Nanobody variants against a HigA family antidote protein

The target is a HigA family addiction module antidote protein from Oceanospirillaceae, or possibly one domain of it. The site is a largely helical surface with a hydrophobic stretch that includes Tyr21, Met25, Phe64 and Phe65, and charged residues such as Arg19 and Glu74.

Target sequence: MKSSLHLRKPEHPGRFLDRCYLKAMNINQSDLARELGISRRRINEIVNGQRAITADTALKLSYFFGTHPMIWLEKQQLWELYCVTRHRLR

Starting nanobody (VHH): EVQLVESGGGLVQPGRSLTLSCAASGFTVSDYRMGWYRQAPGKQRELVAAILSGYIEYADSVKGRFTISRDNAKNSIYLQMNSLRPEDTALYYCARIISYRGGTNYVWGQGTQVTVSS

Predicted structure:
Amino acid sequence: MKSSLHLRKPEHPGRFLDRCYLKAMNINQSDLARELGISRRRINEIVNGQRAITADTALKLSYFFGTHPMIWLEKQQLWELYCVTRHRLR
Amino acid sequence: EVQLVESGGGLVQPGRSLTLSCAASGFTVSDYRMGWYRQAPGKQRELVAAILSGYIEYADSVKGRFTISRDNAKNSIYLQMNSLRPEDTALYYCARIISYRGGTNYVWGQGTQVTVSS
């Protein structure tokens, strides 16, 4: 039997951050960057799905938004699994 | 348009059970922290239960009696209320909850009345 871990493409956690928090709350990237003490460039890369949400960033997001930090890290892990499996199955 | 519609309230005797339902439209419930609040006459609205992903919290007064759940296919959340007491009498609200350092943003439903009386 071909063992194919074929994952449906998940949403990158940075895209989720943008859609459900930044856009929903009308928080711009510059303001978030300032509040988290993270460069605007790094926030932009995260929001555009180009940069991982690290444990450090997840903690900062959880403090700012009152979420559990694993919400961010779970989405990040699903994204990473997708990227690894898609690369190997191409 | 973002909208929440509660249902399932009613008049019940103490010790009985009810299930409240909340149907969401205009957004996906699994993306947000969702909760049940209640407001008794003359009192402030209080959190009863909340769910985000696999993380659930309850008010101390309802632990062991109430269960919050989510059905993503129906874009809905539920509150199973067992062993109801007269002090559970309140208007129950479904909410979408976004907290941040500057405050909390809510989207509220219209509420559904639960009355526990002999």

All structures here are computed, and every effect on binding is a judgment drawn from a prediction model's rating of the interface, with nothing measured. Numbering runs sequentially along each chain rather than following an antibody scheme.

Initially, the nanobody's Asp31 and Tyr32 in CDR1 sit against target Cys20. Leu52 and Tyr55 in CDR2 lie around target Ile71, while Ile98, Tyr100, Arg101 and Asn105 in CDR3 cover the hydrophobic stretch. Each step mutates the parent sequence, meaning the best nanobody so far, which is replaced only when a variant improves on it.

Step 1. CDR2 takes tyrosine in place of Ser53 and glutamine in place of Tyr55. The modelled interface deteriorates sharply, and no reliable pose emerges. Tyr55 normally rests on target His68, Met70 and Ile71 and hydrogen-bonds to Glu74. Glutamine probably cannot replace that ring, though added bulk at 53 may also hurt.

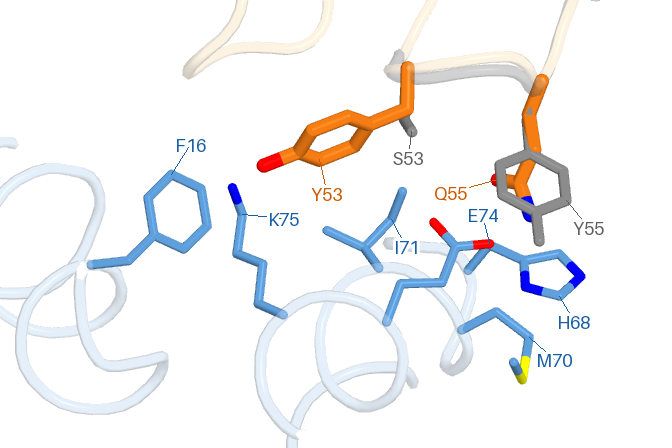
Tyrosine in place of Ser53 and glutamine in place of Tyr55, overlaid on the parent pose near target His68, Ile71 and Glu74, with old side chains gray, new ones orange and target residues blue. Throughout, dashed lines are the polar contacts of just the one model drawn; the text counts only contacts that most of the models share.

Step 2. With serine in place of Asp31, isoleucine in place of Ser53, phenylalanine in place of Tyr55 and alanine in place of Arg101, the modelled interface deteriorates badly. The complex becomes uncertain, plausibly because the groups that bond to target Arg19, Glu74 and Glu35 are removed together.

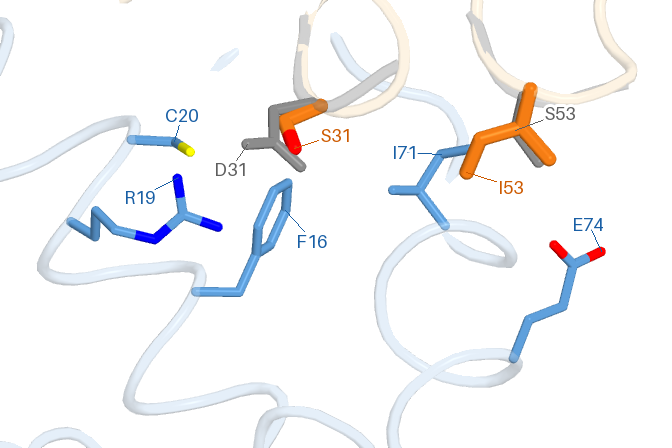
Serine in place of Asp31 and isoleucine in place of Ser53, overlaid near target Arg19, Ile71 and Glu74.

Step 3. Aspartate goes in place of both Ser53 and Ile98. The modelled interface deteriorates greatly, leaving the nanobody's placement unresolved. Ile98 lies against target Tyr21 and Met25, where burying a charge should be costly, and an acid at 53 could repel target Glu74.

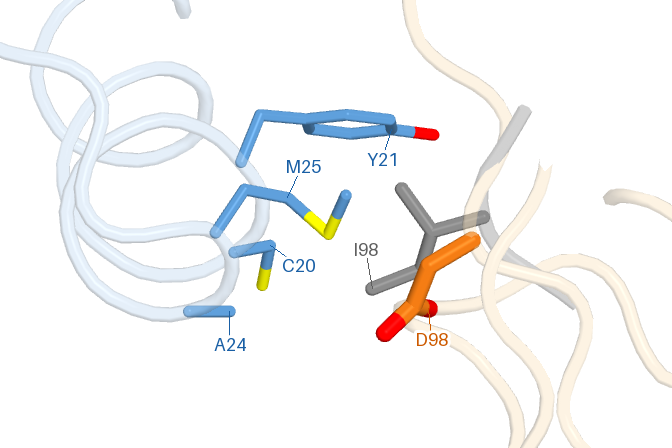
Aspartate in place of Ile98, overlaid near target Tyr21 and Met25.

Step 4. Glycine in place of Ser53 comes with valine in place of Arg101, and the modelled interface deteriorates steeply. No dependable pose remains to inspect. Valine cannot reproduce the arginine's salt bridge to target Glu35, and glycine may loosen CDR2.

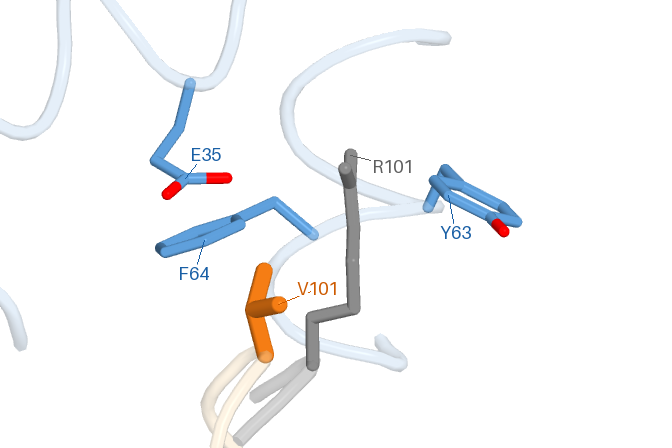
Valine in place of Arg101, overlaid near target Glu35, Tyr63 and Phe64.

Step 5. The mutations are methionine in place of Tyr32 and glutamine in place of Tyr55. The modelled interface deteriorates severely, with no trustworthy docking. The rings that cover target Cys20 and the patch around Met70 are both gone. Suspicion falls on the glutamine shared with step 1, although neither step isolates it.

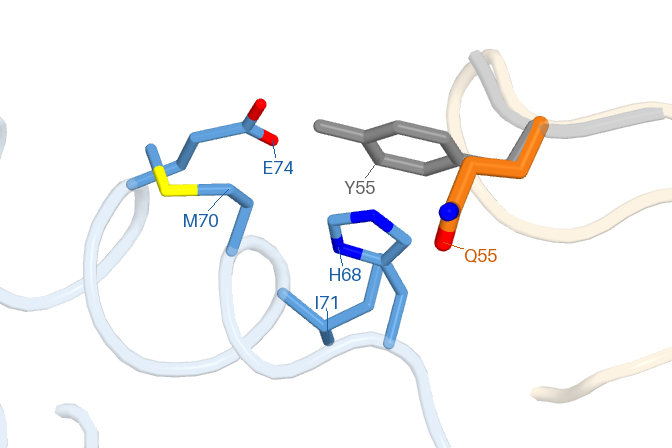
Glutamine in place of Tyr55, overlaid near target His68, Met70, Ile71 and Glu74.

Step 6. CDR3 receives leucine in place of Ile98, isoleucine in place of Arg101, arginine in place of Gly102 and alanine in place of Thr104. The modelled interface improves. Leu98 still covers target Tyr21 and Met25, Ile101 keeps the backbone hydrogen bond to target Phe64, and Arg102 takes over the salt bridge to target Glu35. Ala104 makes no lasting contact, and Asn105 eases off target Met25. These contacts do not clearly explain the gain, but all four mutations enter the parent sequence.

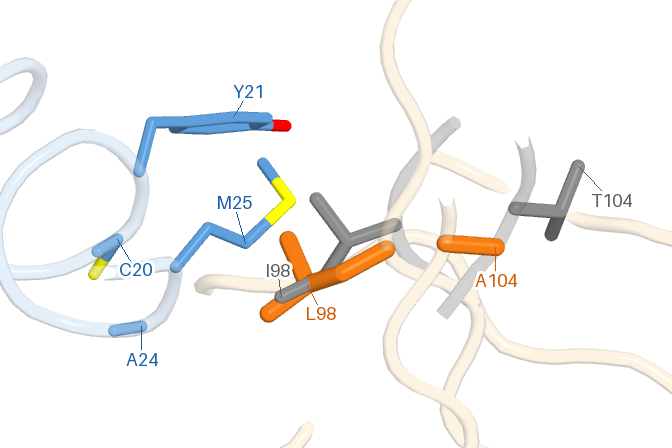
Leucine in place of Ile98 and alanine in place of Thr104, with target Tyr21, Ala24 and Met25.

Step 7. Given glutamine in place of Asp31 and tyrosine in place of Arg102, the modelled interface deteriorates sharply. The pose is no longer credible. Both replacements are neutral, so losing the salt bridges to target Arg19 and Glu35 is a likely contributor.

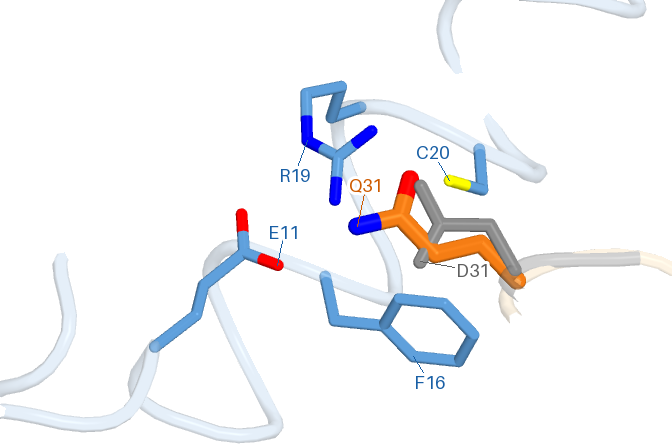
Glutamine in place of Asp31, overlaid near target Phe16, Arg19 and Cys20.

Step 8. This variant has isoleucine in place of Asp31, tryptophan in place of Ser53, and methionine in place of both Leu98 and Ser99. The modelled interface deteriorates heavily and has no settled geometry. Isoleucine cannot pair with target Arg19, and tryptophan may crowd the spot where the parent's Ser53 now hydrogen-bonds to target Glu74.

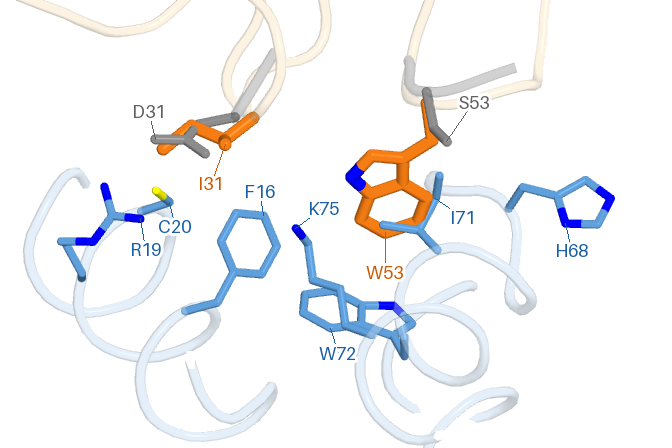
Isoleucine in place of Asp31 and tryptophan in place of Ser53, overlaid near target Phe16, Arg19 and Ile71.

Step 9. Glutamate in place of both Leu52 and Ser99 accompanies proline in place of Ile101 and glutamine in place of Asn105. The modelled interface is essentially unchanged. Glu52 lies on target Thr67 and Ile71 as leucine does, and Glu99 only grazes the target. Proline, lacking an amide hydrogen, loses the backbone bond to target Phe64, while Gln105 gains a hydrogen bond to the backbone of target Ala24. These effects may cancel, and the parent sequence stays.

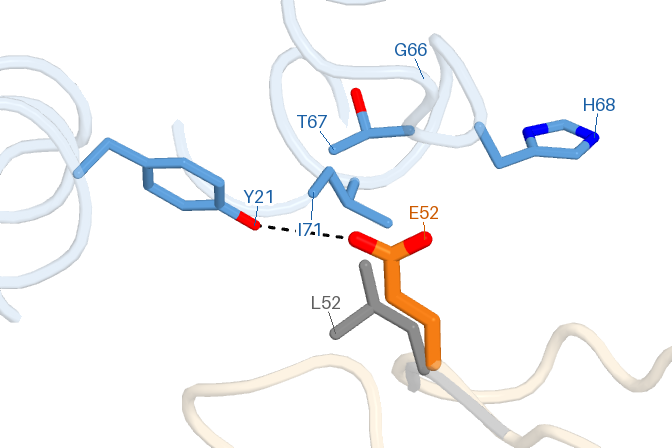
Glutamate in place of Leu52, with target Thr67, His68 and Ile71.

Step 10. With valine in place of Tyr32, threonine in place of Tyr55, leucine in place of Tyr100 and lysine in place of Arg102, the modelled interface deteriorates drastically. No convincing complex results. Tyr100 spans target Met25, Ile27, Phe64 and Phe65, and shrinking it along with the other tyrosines probably removes too much packing surface.

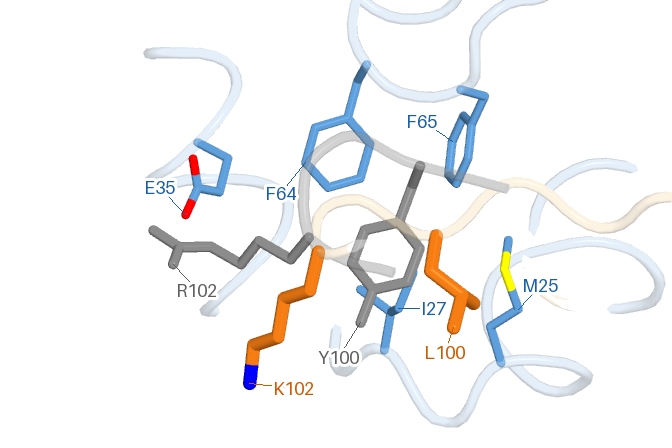
Leucine in place of Tyr100 and lysine in place of Arg102, overlaid near target Met25, Glu35 and Phe64.

Step 11. Here the nanobody carries glutamate in place of Asp31, proline in place of Tyr55, glycine in place of Ser99 and leucine in place of Ile101. The modelled interface deteriorates greatly, and the pose is indeterminate. The mutations at 31 and 101 are chemically mild, so proline is the likelier culprit: it removes the ring and its bond to target Glu74, and may distort CDR2.

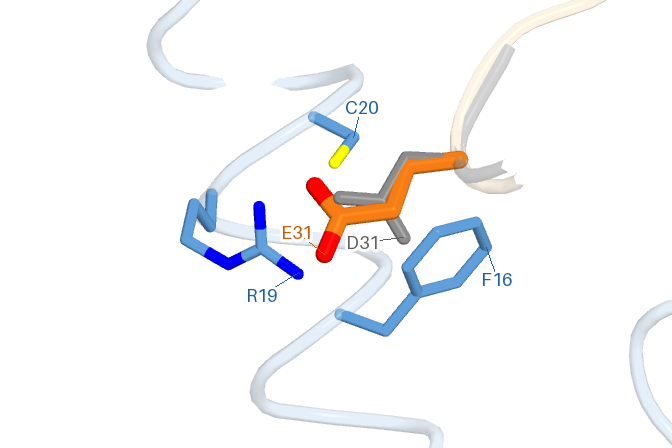
Glutamate in place of Asp31, overlaid near target Phe16, Arg19 and Cys20.

Step 12. Phenylalanine in place of Ser99 is paired with methionine in place of Ile101. The modelled interface deteriorates badly, without a reliable placement. Ser99 only brushes target Met25, Phe64 and Phe65, so its contacts explain little. A large ring there might disturb the neighbouring Tyr100.

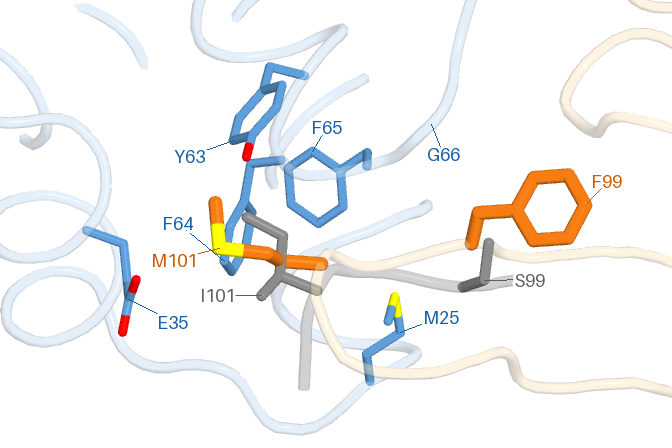
Phenylalanine in place of Ser99 and methionine in place of Ile101, with target Met25, Phe64 and Phe65.

Step 13. CDR2 takes glutamate in place of Leu52 and methionine in place of Ser53, and the modelled interface improves. Glu52 keeps the packing against target Thr67 and Ile71 and adds a hydrogen bond to the backbone of His68, which seems to suit its nonpolar stem and polar tip. Met53 trades serine's hydrogen bond for contact with target Ile71 and Glu74. Meanwhile, the nanobody's Asn105 bonds to the backbone of target Ala24 and returns to Met25. Neither mutation can be credited alone, and both join the parent sequence.

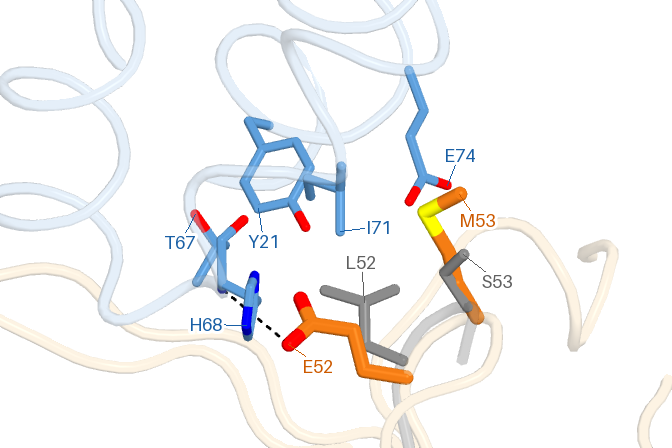
Glutamate in place of Leu52 and methionine in place of Ser53, with target Thr67, His68, Ile71 and Glu74.

Step 14. The mutations are aspartate in place of Met53, arginine in place of Ile101, valine in place of Ala104 and leucine in place of Asn105. The modelled interface deteriorates sharply. Asp53 brings a like charge close to target Glu74, and Leu105 loses the bond to target Ala24 and most of the contact with Met25. These costs apparently outweigh the salt bridge Arg101 makes to target Glu35.

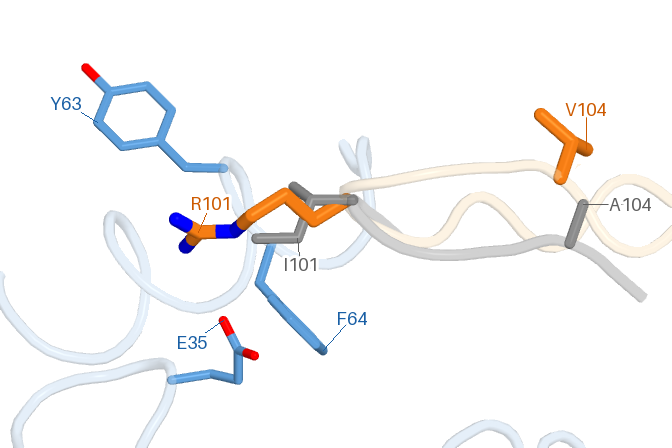
Arginine in place of Ile101 and valine in place of Ala104, with target Glu35, Tyr63 and Phe64.

Step 15. With serine in place of Met53, arginine in place of Ile101, glycine in place of Arg102 and glutamine in place of Asn105, the modelled interface holds about level. Arg101 keeps the backbone bond to target Phe64, but Ser53 and Gln105 make only glancing contact, and Tyr100 leaves target Ile27. The salt bridge from 102 to target Glu35 also goes, suggesting it is dispensable here. The parent sequence is retained.

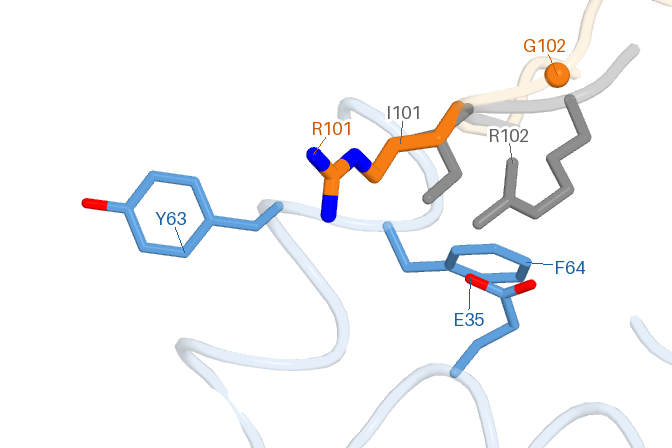
Arginine in place of Ile101 and glycine in place of Arg102, with target Glu35, Tyr63 and Phe64.

Step 16. This variant combines aspartate in place of Glu52, arginine in place of Tyr55, alanine in place of Tyr100 and leucine in place of Arg102. The modelled interface deteriorates severely, leaving no dependable pose. Alanine would uncover the target's hydrophobic stretch, arginine is a poor mimic of a ring, and aspartate may fall short of target His68.

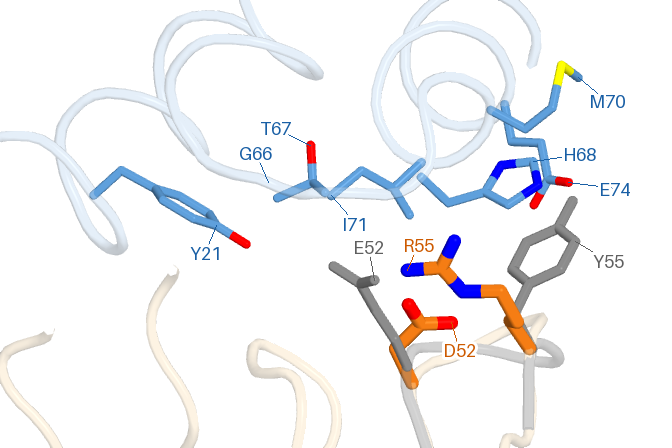
Aspartate in place of Glu52 and arginine in place of Tyr55, overlaid near target His68, Met70 and Glu74.

Step 17. Serine in place of Met53, arginine in place of Ile101 and glycine in place of Arg102 now come with threonine in place of Gly54. The modelled interface improves. Ser53 hydrogen-bonds to target Glu74, and Arg101 adds a hydrogen bond to target Tyr63 while still holding Phe64. Gly102 gives up the salt bridge, and Thr54 merely skims target Glu74. Since this differs from step 15 only in having Thr54 and keeping Asn105, a steadier CDR2, the asparagine's contacts or both may be responsible. This becomes the parent sequence.

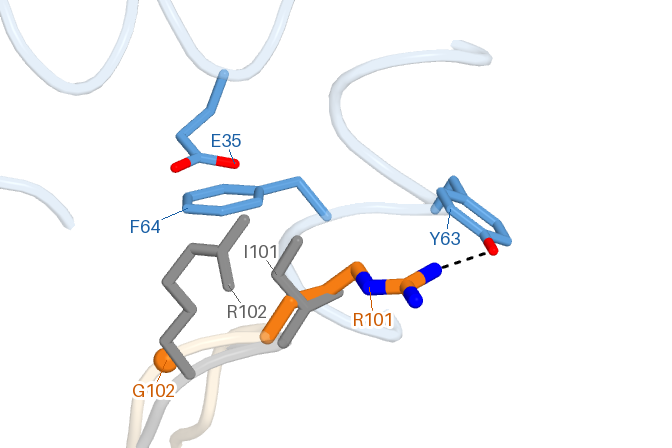
Arginine in place of Ile101 and glycine in place of Arg102, beside target Glu35, Tyr63 and Phe64.

Step 18. Given threonine in place of Tyr32, tryptophan in place of Tyr55, tyrosine in place of Ser99 and serine in place of Tyr100, the modelled interface deteriorates greatly. The docking is uncertain. A ring at 99 may be unable to cover target Met25 and Phe64 as Tyr100 does, and tryptophan lacks the hydroxyl that can bond to target Glu74.

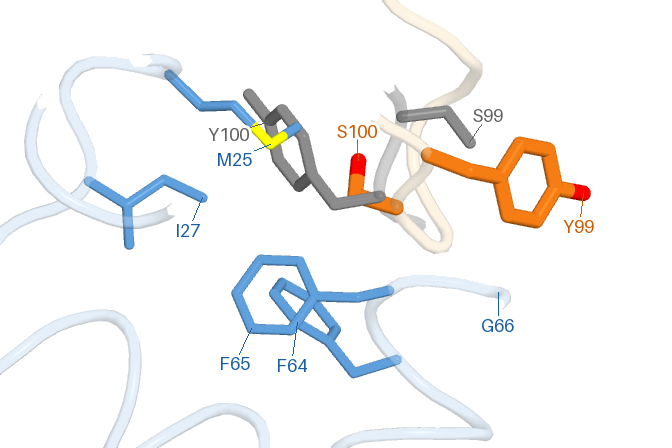
Tyrosine in place of Ser99 and serine in place of Tyr100, overlaid near target Met25, Phe64 and Phe65.

Step 19. The nanobody receives asparagine in place of Asp31, histidine in place of Tyr32, threonine in place of Ser53 and aspartate in place of Asn105. The modelled interface deteriorates steeply. Each new side chain still lies against the target, but the salt bridge to its Arg19 and the hydrogen bonds from 53 and 105 to its Glu74 and Ala24 disappear. Similar shape is apparently insufficient without the polar pairing.

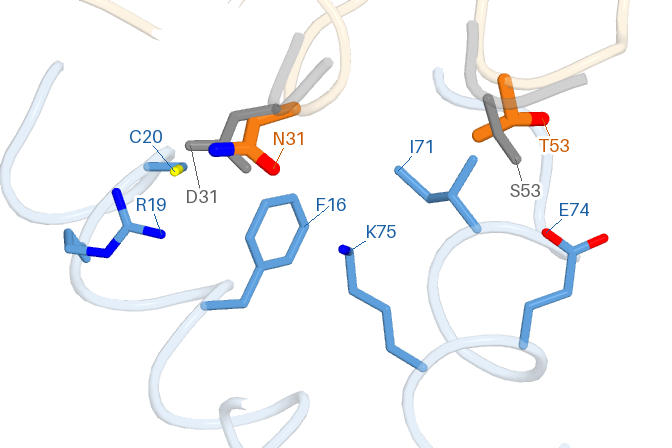
Asparagine in place of Asp31 and threonine in place of Ser53, with target Arg19, Ile71 and Glu74.

The best design overall comes from step 17: EVQLVESGGGLVQPGRSLTLSCAASGFTVSDYRMGWYRQAPGKQRELVAAIESTYIEYADSVKGRFTISRDNAKNSIYLQMNSLRPEDTALYYCARILSYRGGANYVWGQGTQVTVSS

Its predicted interface is confident and far better than the starting one. The net mutations are glutamate in place of Leu52, threonine in place of Gly54, leucine in place of Ile98 and alanine in place of Thr104.

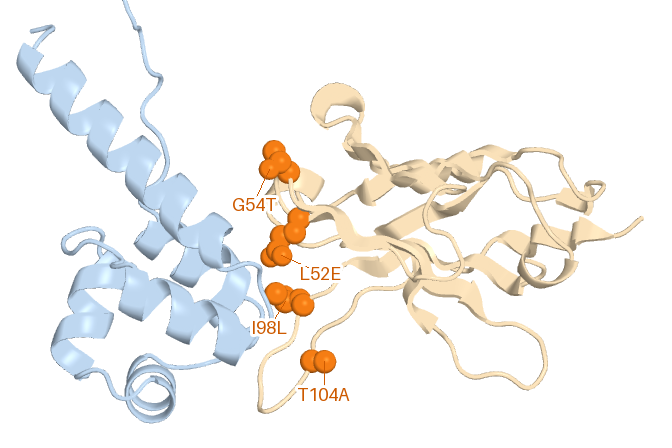
The whole final complex, with the target pale blue, the nanobody pale orange and side chains that differ from the start as orange spheres.

For this target, the predictions favor hydrophobic packing supported by well-matched polar groups. On the nanobody, that means leucine at 98 and tyrosine at 100 over the hydrophobic stretch, tyrosine at 55 against target His68, Met70 and Glu74, and tyrosine at 32 on target Cys20. The favored polar residues are aspartate at 31 for target Arg19, glutamate at 52 for the backbone of target His68, serine at 53 for target Glu74 and asparagine at 105 for the backbone of target Ala24. Methionine is also accommodated at 53, and either arginine or isoleucine can sit at 101 against target Phe64.

The predictions argue against replacing the interface tyrosines, neutralizing 31, placing an acid at 53 or 98, or putting aromatic bulk at 53 or 99. Because every step combines mutations, these preferences for individual positions remain inferences.